Q: What is the target, and where is the site?

A: It is the endoribonuclease YbeY from Chloroflexota. The site spans helices, strands and loops, including a hydrophobic patch and a histidine cluster. All structures and outcomes here are computed, with no measurements behind them.

Q: The target sequence is: MTTDSSYDINFQVNLETDLALPLVRMQQAIEWLLREHDETAGTGVSVVFVDDDEIRKLNQQFRQVNTPTDVLSFPADVPLIPEDEDSEPYLGDLVLGLPYIQRQAQSENHSLSDELVLAVIHGTLHLLDYDHNNAANQAEMWSVQAEALQAMGAAITVPLFTFDDDPSGPDRGK

The starting minibinder, our initial lead, is: RPLIDLSPGNAGLWLRLIAAIILVEDEGSEEEREEERFRYFKESTGLSEEEAREQFERLLKAPAYSYADDPERQERRRRRR

Here is the predicted structure of the unmutated complex.
């Protein structure tokens, strides 16, 4: 585990588990994204592993979906008053439904380690204010996600959005 | 041993709210549960009643994002073989 990180990535495991969690690899994935986006040194992210019932309660509260899910991203607020330059910036929290991700990894024939890395990559992109509210934003988000997965050596392929793959008609590229 | 470590320096306001939502029982009316979550949140933060209520209501309105039903995940499932 490296001691030269310029970011504050904090993990908590909030369930009983025998699984060997790839925390170093997950931390590296988050840090890669923060460096790629020139985030201020000392920027913090918290990651909490929970069980199905726990993440279901959160999903119900914030998204009105009463089921477990893989990851919930909670971006830190935009401050009403600019923060002091001396204060440590905070990006937000990721809550991971570990049993859900384990089932998802099995279903997709991926390693749990790769799926956990994917989950924190995707969650961190939302903390960095990426979204998929239109085709251009979706293409950008998927592209950065693919780059991060490749940098982490994950054996998971992100579908790439391309206007030129549609043989049925002209594409209105943007 | 606590399920989420709320020690000073390990948990901010978000994590304290998350803990309150997770730990409060699924019993009673929605109003009773929300008040119990608020009391847990306030106690864990050490904020005044007024400040705690302001932060609690503000954080409950914040957006949250999931991946499982994201278009990227669903496209990958369609192509799975």
């Amino acid at each position: 585990m490296t001691t030269d990180s310029s970011y504050d990535i904090n993990f908590q495991v909030n369930l009983e588990t025998d699984l060997a969690l790839p925390l170093v690899r997950m931390q590296q994935a988050i840090e890669w994204l923060l460096r790629e986006h020139d985030e201020t040194a000392g920027t913090g992210v918290s990651v909490v592993f929970v069980d199905d019932d726990e993440i279901r309660k959160l999903n119900q509260q914030f998204r009105q979906v009463n089921t477990p899910t893989d990851v919930l991203s909670f971006p830190a607020d935009v401050p009403l008053i600019p923060e002091d330059e001396d204060s440590e910036p905070y990006l937000g929290d990721l809550v991971l439904g570990l049993p859900y991700i384990q089932r998802q990894a099995q279903s997709e024939n991926h390693s749990l380690s790769d799926e956990l890395v994917l989950a924190v990559i995707h969650g961190t992109l939302h903390l960095l204010d990426y979204d998929h509210n239109n085709a251009a934003n979706q293409a950008e988000m998927w592209s950065v996600q693919a780059e991060a997965l490749q940098a982490m050596g994950a054996a998971i392929t992100v579908p790439l959005f391309t206007f030129d793959d549609d043989p049925s008609g002209p594409d209105r590229g943007k | 041993r606590p399920l989420i470590d709320l020690s000073p320096g390990n948990a901010g306001l978000w994590l304290r709210l998350i803990a309150a939502i997770i730990l409060v029982e699924d019993e009673g009316s929605e109003e009773e549960r929300e008040e119990e979550r608020f009391r847990y949140f306030k106690e864990s933060t050490g904020l005044s009643e007024e400040e705690a209520r302001e932060q609690f209501e503000r954080l409950l309105k914040a957006p949250a994002y999931s991946y499982a039903d994201d278009p990227e995940r669903q496209e990958r499932r369609r192509r799975r073989r």

Say whether the binder swaps Q55->E + Y67->F raise binding.

A: They don't; predicted binding is flat. Binder F67 loses the tyrosine's hydrogen bonds to target Q145 and D70 but stays against target L118 and H122, suggesting that the ring matters more than its hydroxyl. Binder E55 only grazes target L80.

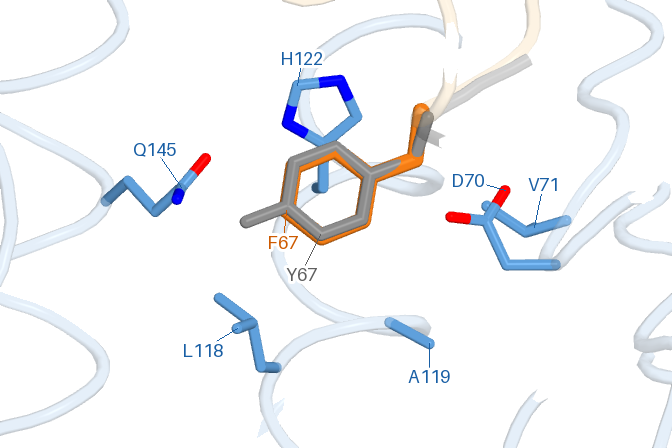
Binder Y67->F near target D70, L118, H122 and Q145, with the old side chain gray, the new orange and the target blue. Each close-up shows one of several predicted models, with close polar atoms joined by dashes; only those that persist from model to model count as bonds in the text.

Q: I need a binder at least as good as the current lead. Does Y67->F + E72->A clear that bar?

A: Yes, it is predicted to match it, so the lead stands. The ring again holds its place. Binder A72 still touches target W142 but gives up target V158, P159 and a hydrogen bond to Q145, which appear dispensable.

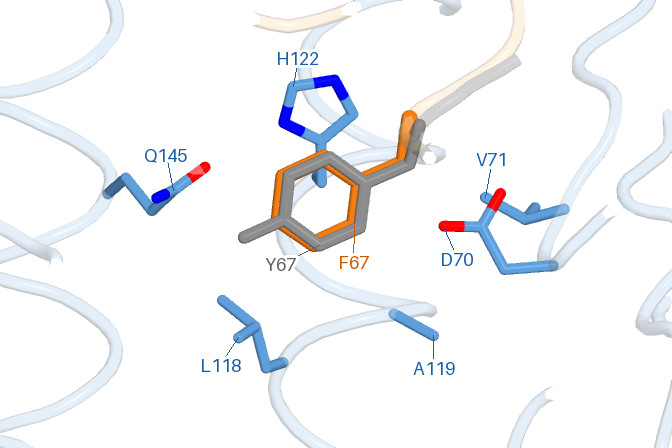
Binder Y67->F beside target D70, L118 and H122.

Q: Does L3->Y + R73->S + R76->F represent an improvement?

A: No; modelled binding is neither better nor worse. Both binder arginines surrender salt bridges, including those to target E108. Binder F76 settles against target W142 and V158, and binder Y3 adds a backbone hydrogen bond to target N14, perhaps compensating.

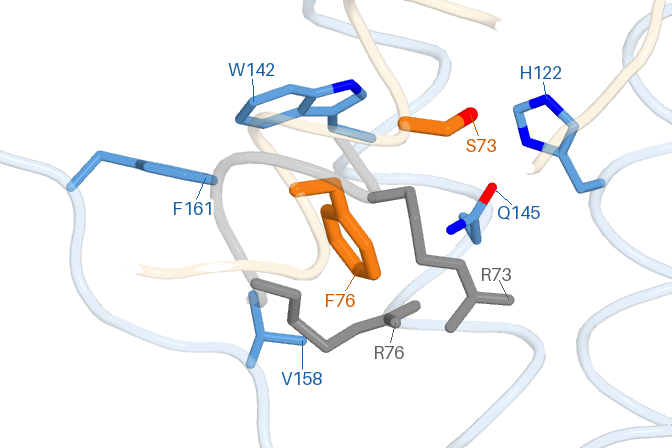
Binder R76->F + R73->S near target H122, W142 and V158, with the old binder laid onto the new pose.

Q: Give a verdict on L3->Y + P63->F + P71->A: tighter, looser or the same?

A: Far looser, by prediction. Binder F63 reaches target F62, but the pose shifts and binder A64 loses target F62 and F74. Shortening binder P71 also forfeits target H132. The bulky ring may displace the adjoining binder strand, though no swap is isolated.

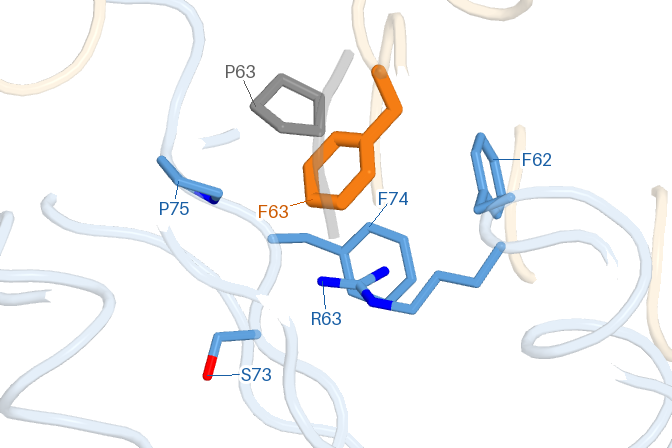
Binder P63->F near target F62, F74 and P75.

Q: I'm deciding whether to order L15->V + A64->G + E75->N. Is it better or worse than the current lead?

A: Much worse; predicted binding drops sharply. Binder A64 rests against target F62 and F74, and glycine removes that methyl while probably loosening the strand. Binder N75 lets go of target W142 and P159. Binder position 15, in the first helix, makes little contact either way.

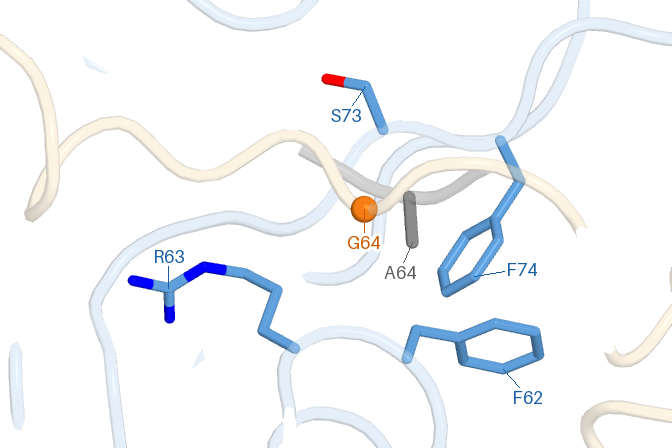
Binder A64->G beside target F62 and F74.

Q: Is the interaction likely to be reinforced by L59->M + A68->M + R73->D?

A: Yes, likely reinforced in the model, and this candidate becomes the current lead. Binder M59, in the third helix, reaches target P79, while binder L13, W14 and E54 gain contacts along the same target loop. Binder M68 keeps alanine's contacts with target D70 and Y100. Binder D73 abandons the arginine's salt bridges and sits near the like-charged target D70, so the loop contacts are a likelier explanation, though the swaps are not separated.

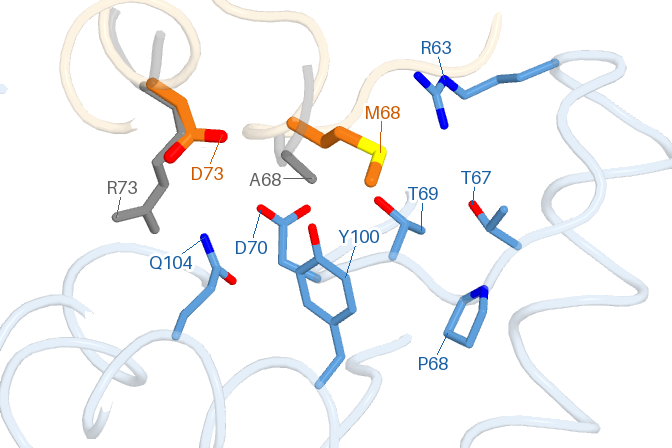
Binder A68->M + R73->D near target D70, Y100 and Q104.

Q: Say whether D26->E + Q55->E + Y67->F raises binding.

A: It doesn't; it lowers predicted binding. Binder E26 keeps the salt bridge to target R56, and binder F67 stays against target L118 and H122. However, binder E55 loses glutamine's hydrogen bond to the target L80 backbone, and binder L13, W14 and E54 lose contacts with that loop. The weakened loop grip may explain the drop.

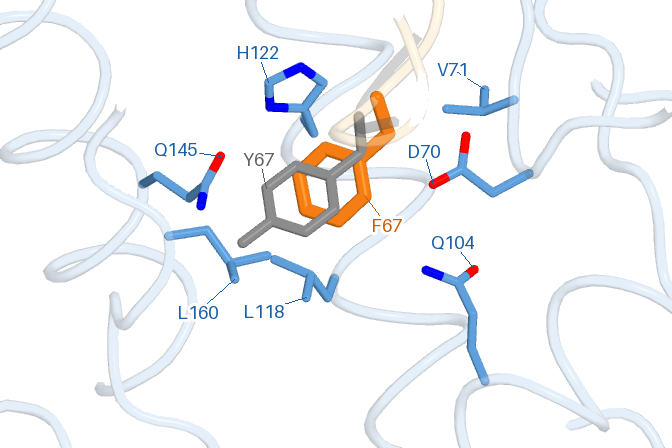
Binder Y67->F among target D70, V71, L118 and H122.

Q: Does L13->I + E54->K + R79->E at least match the current lead?

A: No, it is predicted to fall short. Binder I13 trades target P79 for L80, binder K54 loses the glutamate's contact with target L80, and binder position 79 has no steady partner before or after. The pose shifts and binder Q55 releases target L80, again implicating that loop.

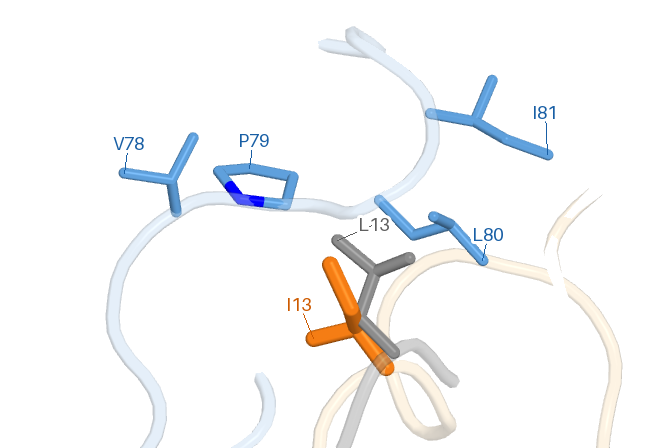
Binder L13->I beside target P79 and L80.

Q: Is W14->M + Q55->E an improvement?

A: Yes, a predicted improvement, making it the current lead. In the first helix, binder M14 keeps target F74 but gives up tryptophan's contacts with target F62, P75, V78 and P79. Binder E55 now lies along target P79, L80 and I81, hydrogen bonding to the backbone of the latter two, and binder R58 gains a salt bridge to target D77.

Q55->E brought no gain in earlier combinations, so the slimmer methionine may let the loop settle against the glutamate. Neither swap is tested alone.

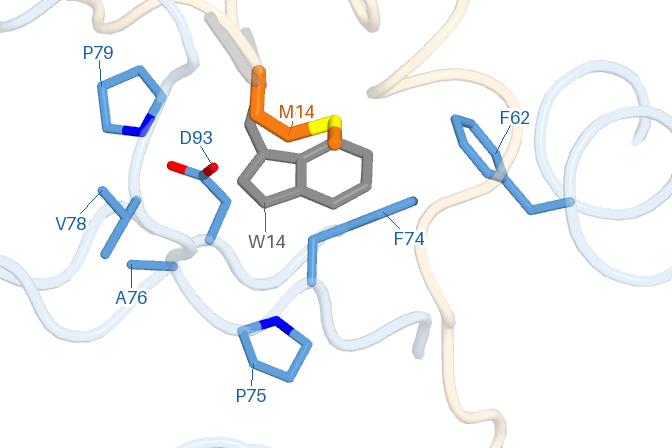
Binder W14->M near target F62, F74 and P79.

Q: What is the verdict on L3->Q + M68->S + R80->A?

A: Predicted binding is about the same, so the lead stays. Binder S68 keeps target Y100 and hydrogen bonds to target T69 and D70, suggesting that a small residue suffices. Binder A80 drops a salt bridge to target E108, and binder position 3 still only brushes target N14.

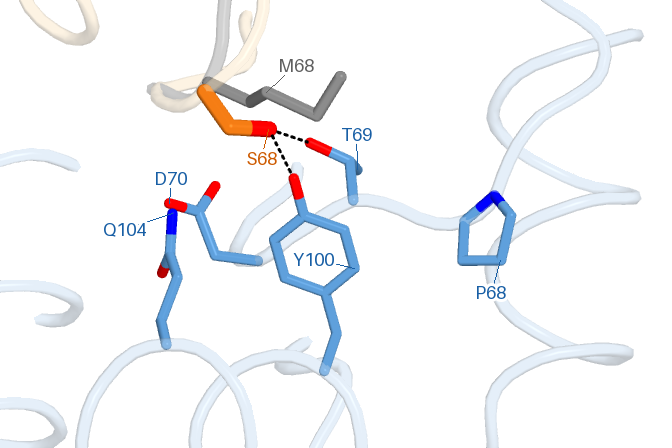
Binder M68->S beside target T69, D70 and Y100.

Q: Before I order I22->E + D26->W, is it better or worse than the current lead?

A: Far worse in the prediction, which cannot place the binder reliably. In the lead, binder I22 lies against target E54 and L58, and binder D26 pairs with target R56. Glutamate would put charge beside a leucine and another acid, while tryptophan cannot form the salt bridge. Either could be responsible.

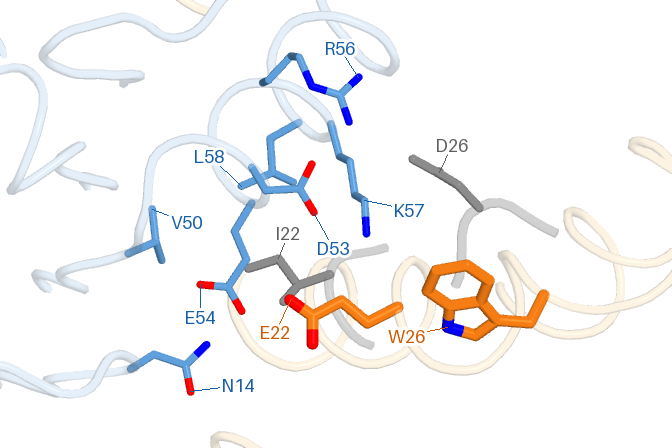
Binder I22->E + D26->W near target E54, R56 and L58.

Q: Is I21->A + Y65->W likely to reinforce the interaction?

A: No, the model has it severely undermined. Binder I21 nestles among target K57, L58, Q61 and F62, where alanine hardly reaches. Binder W65 preserves the strand pairing with target S73 and contacts with target P75 and H126, adding D131. The lost isoleucine bulk is the likelier cause, although the larger ring may contribute.

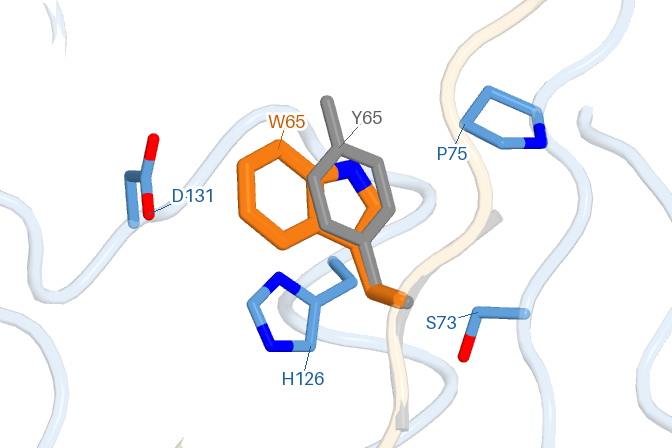
Binder Y65->W near target S73, P75, H126 and D131.

Q: Does R80->D + R81->V raise binding?

A: It doesn't; computed binding is flat. Binder D80 loses the salt bridge to target E108, and binder V81 finds no lasting partner. These terminal arginines seem to contribute little.

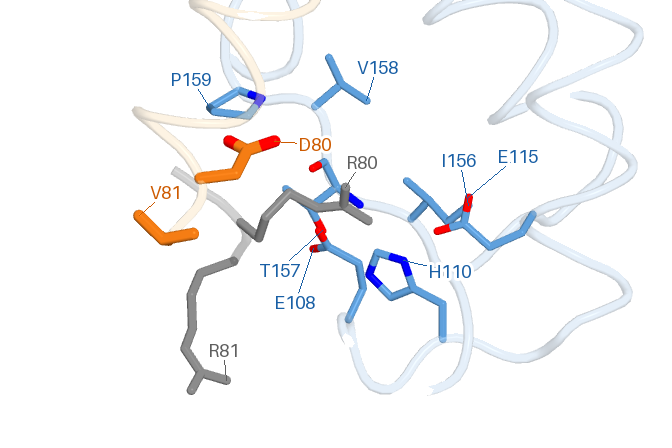
Binder R80->D + R81->V near target E108, T157 and P159.

Q: I still need to equal the current lead. Does P2->E + L60->F + R80->N manage that?

A: No, it is predicted to fall far short. Binder P2 lies along target N14, L15 and E16, whereas glutamate only skims this stretch. Binder F60 keeps target Q61, and binder N80 trades its salt bridge with target E108 for a hydrogen bond. Since position 80 tolerates other swaps, suspicion falls on the lost proline or bulkier F60, but the contacts don't fully explain so large a drop.

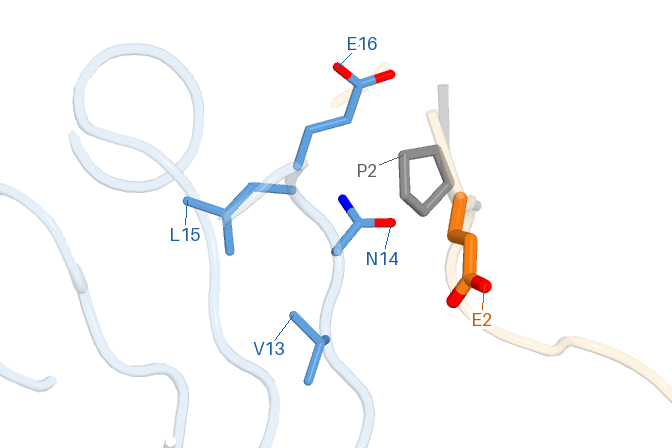
Binder P2->E beside target N14, L15 and E16.

Q: Does I4->T + A64->R + E72->D improve binding?

A: No, it is a predicted regression, with a shifted pose. Binder T4 loses target N14 and V48, and binder D5 loses its backbone hydrogen bond to target Q12. Binder R64 hydrogen bonds to the target F62 backbone but leaves target F74. The shorter binder D72 releases target Q138, M141 and W142. Any of these could contribute.

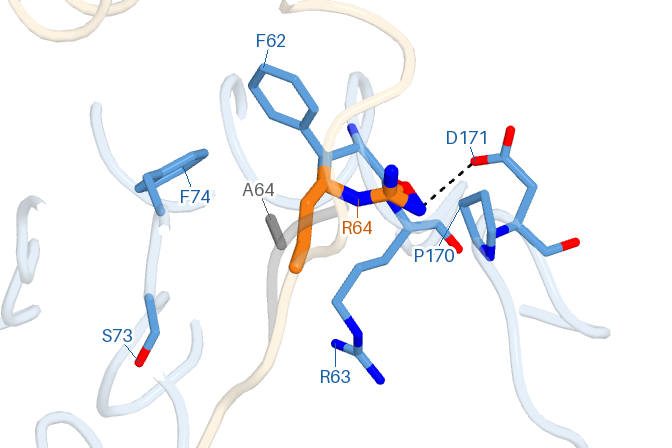
Binder A64->R near target F62, R63 and F74.

Q: Which candidate is best overall?

A: The one carrying L59->M + A68->M + R73->D and W14->M + Q55->E. Its interface is confidently modelled, and it is predicted to bind better than the start.

Its sequence is: RPLIDLSPGNAGLMLRLIAAIILVEDEGSEEEREEERFRYFKESTGLSEEEAREEFERMLKAPAYSYMDDPEDQERRRRRR

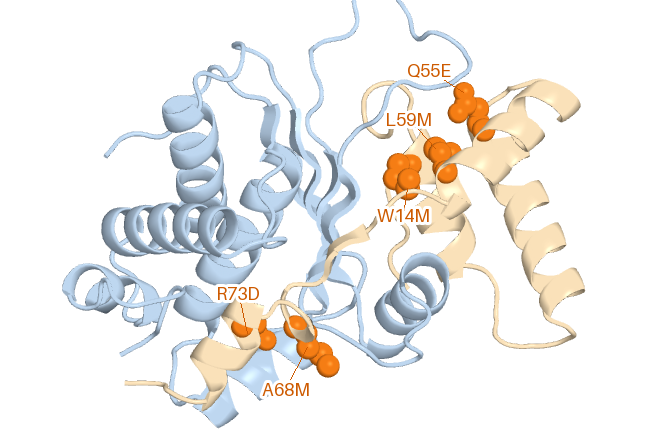
The final complex, with the target pale blue, the binder pale orange and side chains that differ from the start as orange spheres.

Q: What does this target want from a binder?

A: The predictions favor hydrophobic side chains at binder positions 14, 18, 21 and 22, covering target L58, F62, F74 and V95, with alanine at 64. Binder Y65 pairs with target S73, an aromatic ring at binder 67 suits target L118 and H122, and binder D70 engages the histidines. They also favor gripping the target loop from D77 to I81, best achieved with binder M14, E55 and R58 together.

Binder positions 3, 68, 80 and 81 look permissive. Since swaps come in groups, the warnings are inferences: avoid shrinking binder I21, charging I22, replacing A64, adding bulk at 26, 60 or 63, or disturbing P2 and I4.